# A nanobody against a Rad60/SUMO-like domain

The target is a Rad60/SUMO-like domain-containing protein from Linum.

Target sequence: MAQPEDVEISSGDSGGAGPSQPMIALAIKGQDGEVLHFMVNIHKPIKKLLLNYCQKKLLDLKLLTFLINQRNFDHRKTPAELGLKDRELIVVVMTNYGG

Starting nanobody, numbered sequentially along the chain: QVQLVESGGGLVQAGGSLRLSCAVSGRTSSIFAAGWFRQAPGKEREFVATISWRGSLTLYADSVKGRFTISRDTAKNMVFLQMNSLKIEDTALYYCAVIVDDTVVYFDSPSAYNYWGQGTQVTVSS

Folding the sequences together gives this model.
């Protein structure tokens, strides 16, 4: 069973929110190769996404490192503050040398 | 404390079209997104489409891309699914569902949705 590789994402111009409130899709790829797709409000802290991911995968956030473009990032920032684009990929790895 | 009622299901020949409607009532101010799922006999409930309530993001399962269009009217609290080029494989009970908080969710999983309708049957014949 393959993940949908080209989930169609379209922006309608008749959405309820004005130009300041878009939702985007973000993807998180785990070490098992599974990619999960999430819908997020770009103005909410990204930590909510990471916690939701951990709940779905039965993982402990403290044991994981999340990377965008091979760099970690401040979990208290929003996708807008981090400059994340629609369909941006977040990669998850087990934290090494953390202990 | 949100209620959903689907309508518009029925019998249609392959290649035909059908439009489903979902009336949403109750405490609708907290709706984050609305979606459609379907369940064929003996199968798990499967994601069809979702739409953000206050934005313009739409997302579709691969099996329906290009054939189905989700939309909504937030003033009337309605969600719609336009189904074109219907196939026998689209035969299922179709459910409308909503997400009522801003928690980021795995939007193609039934577990992400807080309230569900009773479903409306779509039957596609050859």

All structures and binding outcomes here are computed predictions, and none comes from an assay.

## 1. T103E, F107W and A112M

In the T103E/F107W/A112M mutant, predicted recognition is poorer than in the starting design, which remains the baseline. In the binder's CDR3, F107 lies against target strand residues H37, F38 and M39, while T103 and A112 make no lasting contact. The mutant cannot be placed reliably. Tryptophan may crowd the strand, but its effect is not isolated.

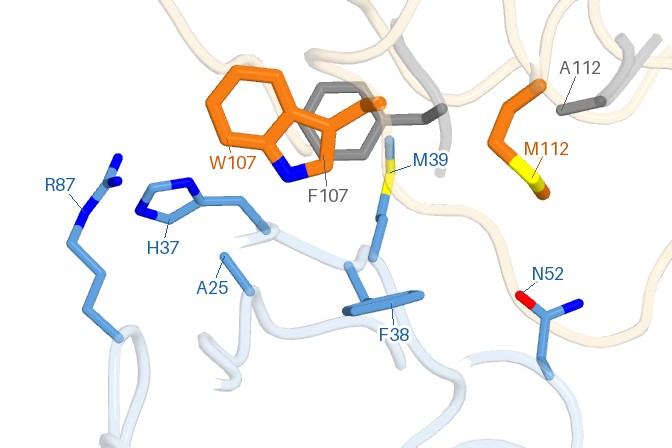
F107W and A112M with target H37, F38, M39 and N52; old side chains are gray, new ones orange and target residues blue. Throughout, dashed lines are the polar contacts of just the one model drawn; the description keeps to bonds found in a majority of the models.

## 2. V105A

With V105A, the modelled interaction is about as strong as before. Binder V105 only grazes target H37 to M39, whereas alanine forms a backbone hydrogen bond with M39. As the pose shifts, binder L57 gains target A25 and binder L59 loses target I9. These changes may cancel, and valine stays.

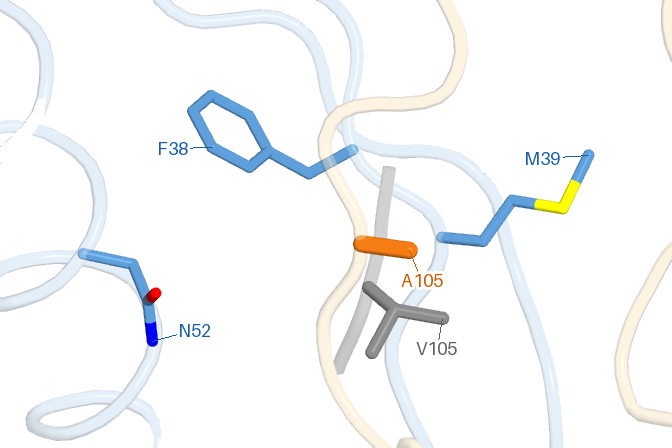
V105A with target F38, M39 and N52.

## 3. S56A, T103D and S111E

The S56A/T103D/S111E mutant is predicted to engage the target more strongly and becomes the baseline. Binder positions 103 and 111 previously had no steady partner. Now E111 forms a salt bridge with target K56, and D103 approaches target K44 and K48. In CDR2, A56 gives up faint contacts with target G12 and G15. Charge complementarity plausibly helps, although no single mutation can be credited.

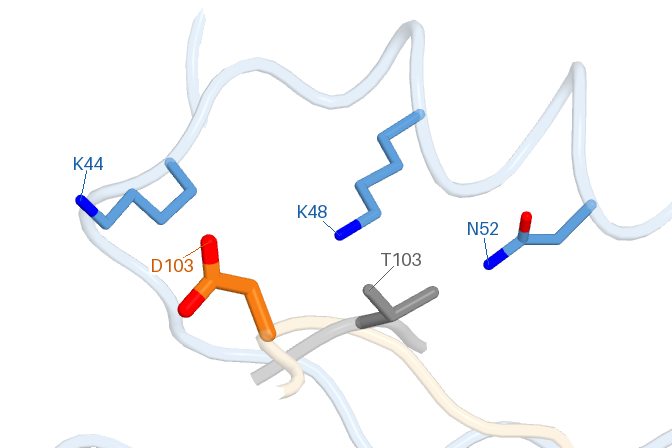
T103D with target K44, K48 and N52.

## 4. E111W

In the E111W mutant, computed recognition is poorer. A bulky, neutral ring replaces the carboxylate paired with target K56, and no dependable pose remains. Either the lost charge or the added bulk could be responsible.

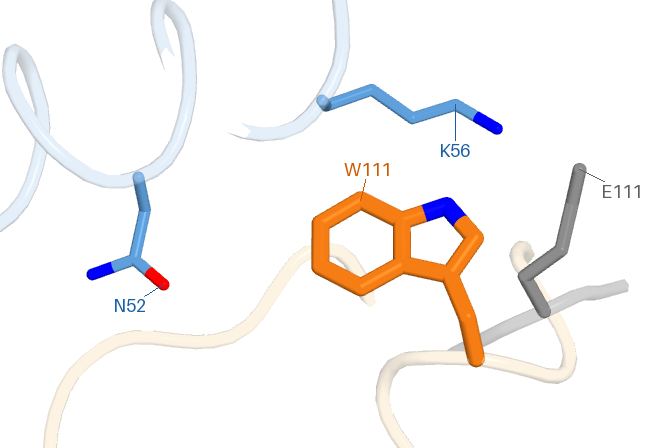
E111W with target N52 and K56.

## 5. F32S and S109P

Due to F32S and S109P, the predicted interaction is undermined. In CDR1, F32 rests on target M23 and M39, while binder S109 skims target K56. The mutant's placement is uncertain, but serine probably cannot cover the methionines as a ring does, and proline may distort CDR3.

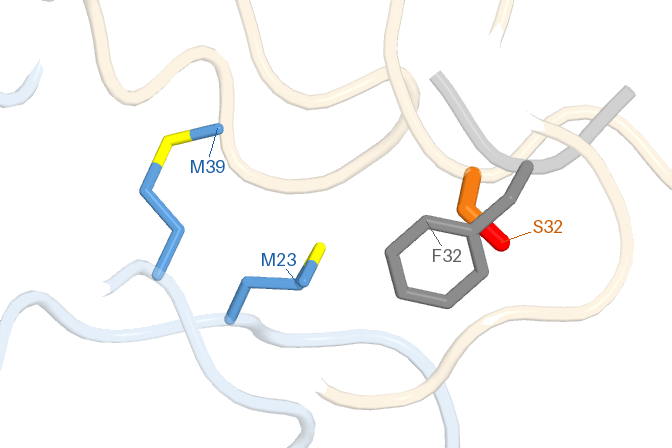
F32S with target M23 and M39.

## 6. L57I and S109G

The L57I/S109G mutant is expected to bind less strongly than the baseline. In CDR2, L57 fits against target M23, I24 and M39. Isoleucine is similarly hydrophobic but branches nearer the backbone, which may spoil that fit, while glycine may loosen CDR3 near target K56. No reliable pose distinguishes these explanations.

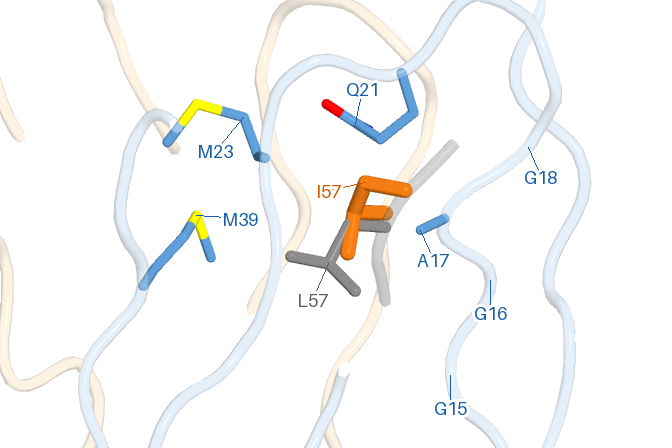
L57I, laid onto the baseline pose, with target Q21, M23 and M39.

## 7. S29R, S52H and L57S

In the S29R/S52H/L57S mutant, predicted recognition is far poorer, with no convincing pose. Serine removes the hydrophobic bulk of binder L57, and histidine may be too large where S52 brushes target M23 and M39. Binder S29 has no regular contact to lose.

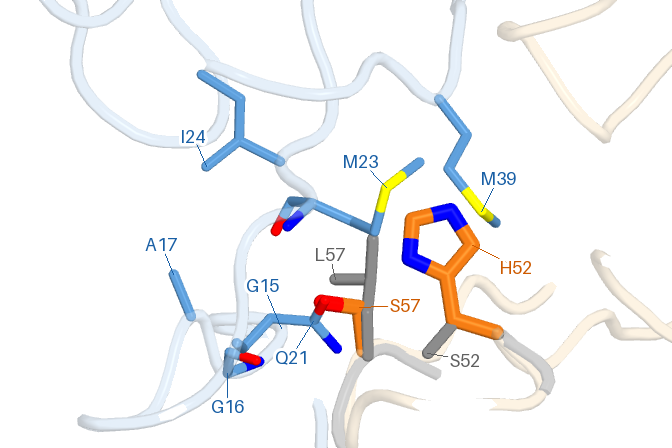
L57S and S52H, laid onto the baseline pose, with target M23, I24 and M39.

## 8. R54N, L57T and Y106D

Due to R54N, L57T and Y106D, the modelled interaction is weakened and its geometry unresolved. Binder R54 only grazes target Q21, but L57 covers the methionines and Y106 lies against target F38 and K56. Small polar replacements probably sacrifice packing at both patches.

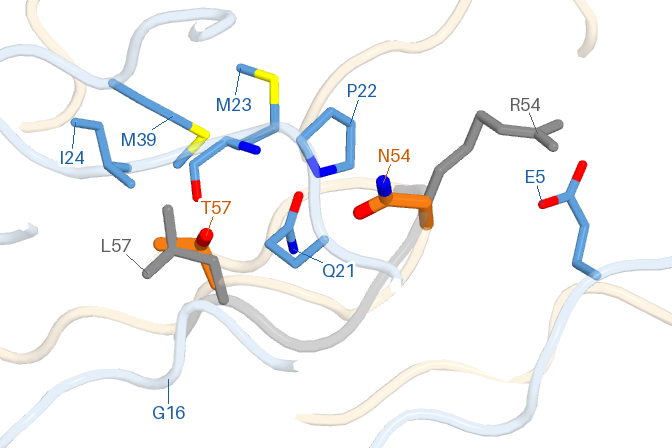
L57T and R54N, laid onto the baseline pose, with target Q21, M23, I24 and M39.

## 9. S52L and D103E

The S52L/D103E mutant is predicted to engage less strongly than the baseline, without a clear pose. Both original residues lightly touch target M23 and M39, and D103 also borders target K44 and K48. Since charge is preserved and both side chains grow, crowding is a plausible cause.

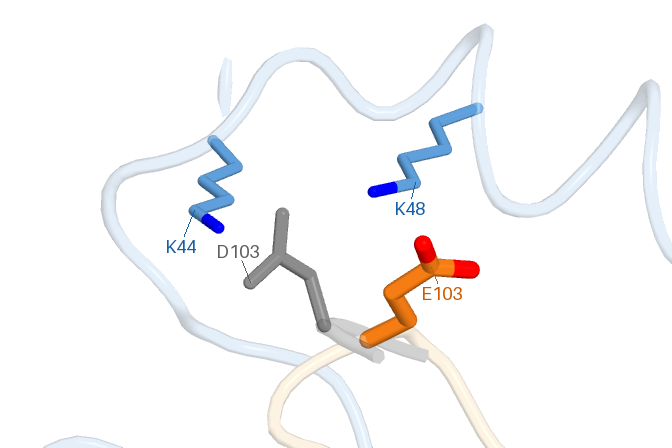
D103E with target K44 and K48.

## 10. I51P, S52R and V104I

In the I51P/S52R/V104I mutant, computed recognition is far poorer. Binder V104 nestles among target V40, K48 and L49, where an extra carbon may not fit. Arginine brings bulk and charge beside the methionines, and proline could deform CDR2 even though I51 has no steady target contact. The new contacts cannot be assigned.

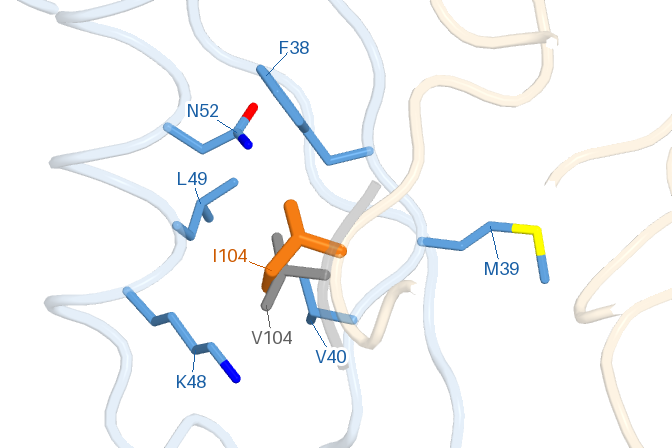
V104I with target F38, V40, K48 and L49.

## 11. Y106F

With Y106F, predicted binding is essentially undisturbed, and the baseline keeps tyrosine. In a shifted pose, the ring still meets target F38 but no longer rests on target K56. The hydroxyl therefore appears dispensable.

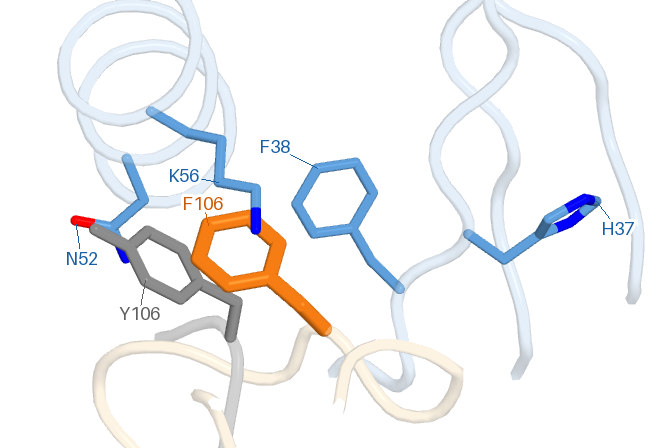
Y106F with target H37, F38 and K56.

## 12. T58A and V105A

The T58A/V105A mutant is predicted to engage more strongly and becomes the baseline. Binder position 58 exchanges a faint contact with target R87 for others with S10 and S11. A105 keeps the backbone bond to target M39 that valine by now also makes, and the shifted pose settles binder S52 against M39. V105A alone was neutral earlier, so the gain may reflect T58A, the pairing or the changed background.

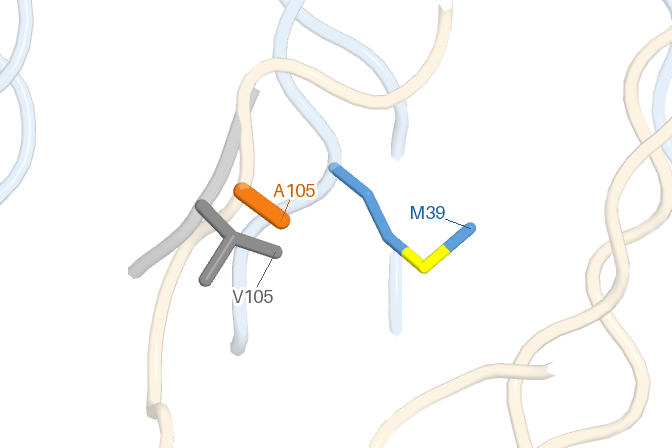
V105A with target M39.

## 13. F32Y

In the F32Y mutant, modelled recognition is poorer. The ring keeps target M23 but loses M39, and binder S52 also slips off M39. The added hydroxyl seems ill suited to this nonpolar patch.

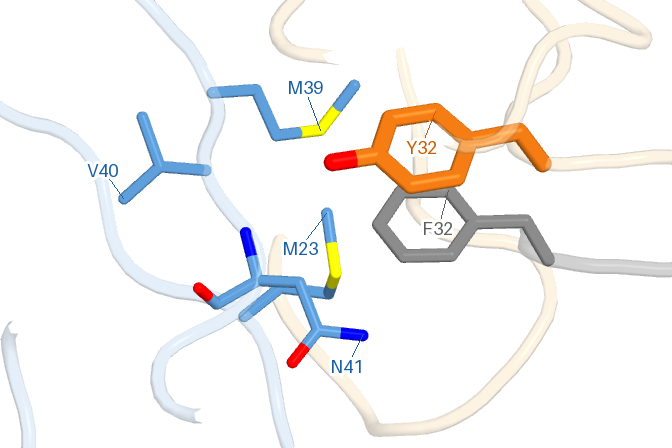
F32Y with target M23, M39, V40 and N41.

## 14. G55K and L59F

Due to G55K and L59F, the predicted interaction is severely undermined, leaving no trustworthy pose. Binder G55 passes close to target loop residues S20 and Q21, while L59 contacts target I9 and A25. Either larger side chain could obstruct the approach of CDR2.

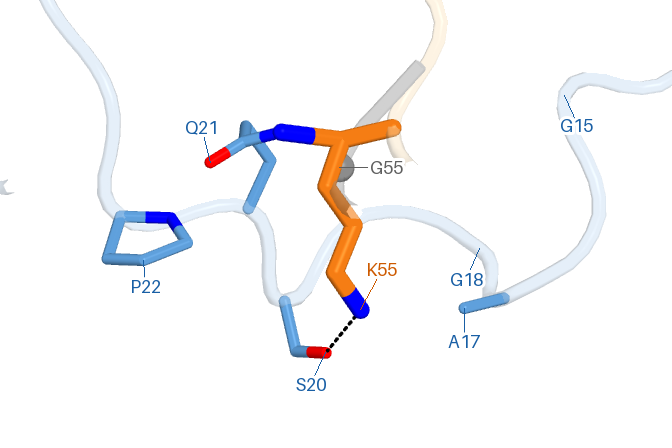
G55K with target S20, Q21 and P22.

## 15. G55D, D103G and S109N

The G55D/D103G/S109N mutant is expected to bind far less strongly than the baseline. Binder D103 now lies against target K44 and K48, forming a salt bridge with K48 that glycine cannot make. Replacing G55 may again disturb CDR2, whereas S109 has only a marginal contact with target K56. With the pose uncertain, their shares remain unknown.

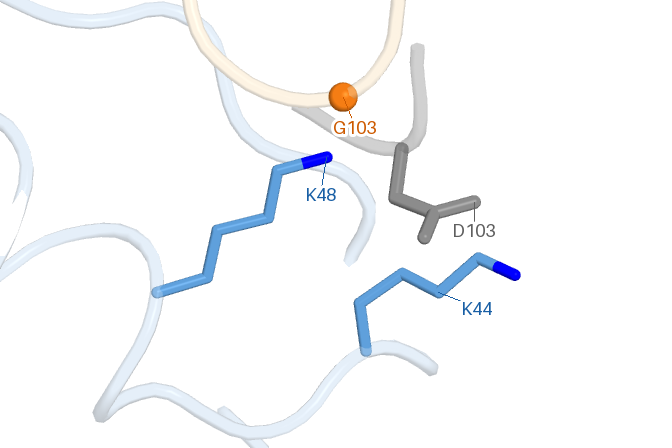
D103G with target K44 and K48.

## 16. A112G

In the A112G mutant, predicted recognition is far better, making it the baseline. Alanine has no steady contact, and glycine merely grazes target K56. Elsewhere, binder D108 gains a hydrogen bond to target H37, but F32 loses target M39 and E111 loses its salt bridge. These contacts do not explain so large a gain; glycine may let CDR3 adopt a less strained shape.

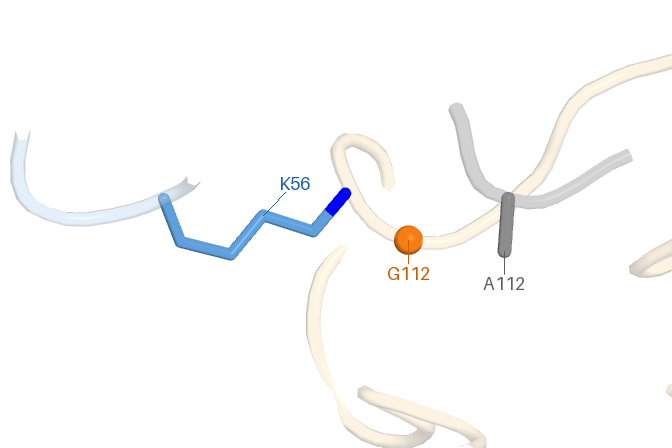
A112G with target K56.

## 17. A56D, F107Y and E111D

Due to A56D, F107Y and E111D, the modelled interaction is reinforced, and all three are kept. Where A56 only brushes target D13, D56 rests on target P22 and hydrogen-bonds to the backbone of Q21 and M23. Y107 retains its packing along target H37 to M39 and adds a backbone bond to H37, while D111 stays marginal to target K56. The shifted pose presses binder A105 onto target M39 but brings binder K65 near the like-charged target R87. The new hydrogen bonds plausibly outweigh that repulsion.

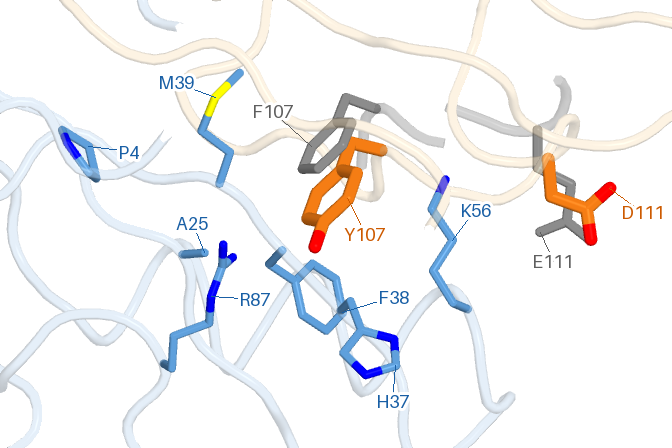
F107Y and E111D with target H37, F38, M39 and K56.

## What the target asks of a binder

Mutant 17 is the best design, with far better predicted binding than the start. It carries S56D, T58A, T103D, V105A, F107Y, S111D and A112G.

Final sequence: QVQLVESGGGLVQAGGSLRLSCAVSGRTSSIFAAGWFRQAPGKEREFVATISWRGDLALYADSVKGRFTISRDTAKNMVFLQMNSLKIEDTALYYCAVIVDDDVAYYDSPDGYNYWGQGTQVTVSS

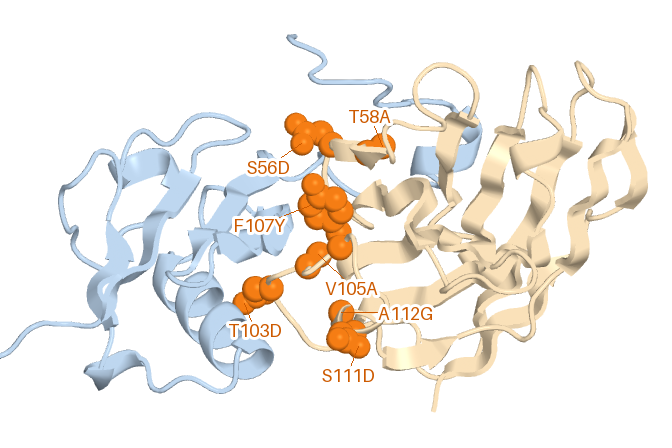
The final complex, with the target pale blue, the binder pale orange and side chains that differ from the start as orange spheres.

The predictions favor hydrophobic cover for target M23 and M39, supplied by binder F32, L57 and L59, with a small serine at 52. Along the target strand from L36 to V40, they favor valine at binder position 104, aromatic rings at 106 and 107, and backbone hydrogen bonds from 105 and 107. Around this core, the preferred design places aspartates at 56 beside target Q21 to M23, at 103 opposite target K48 and at 108 against target H37. Glycine at 112 gives the clearest single gain.

The predictions disfavor tyrosine at 32 and tryptophan at 111. Enlarging S52, replacing G55 or L57, and introducing loop prolines also fare poorly, although that evidence comes only from combined mutations.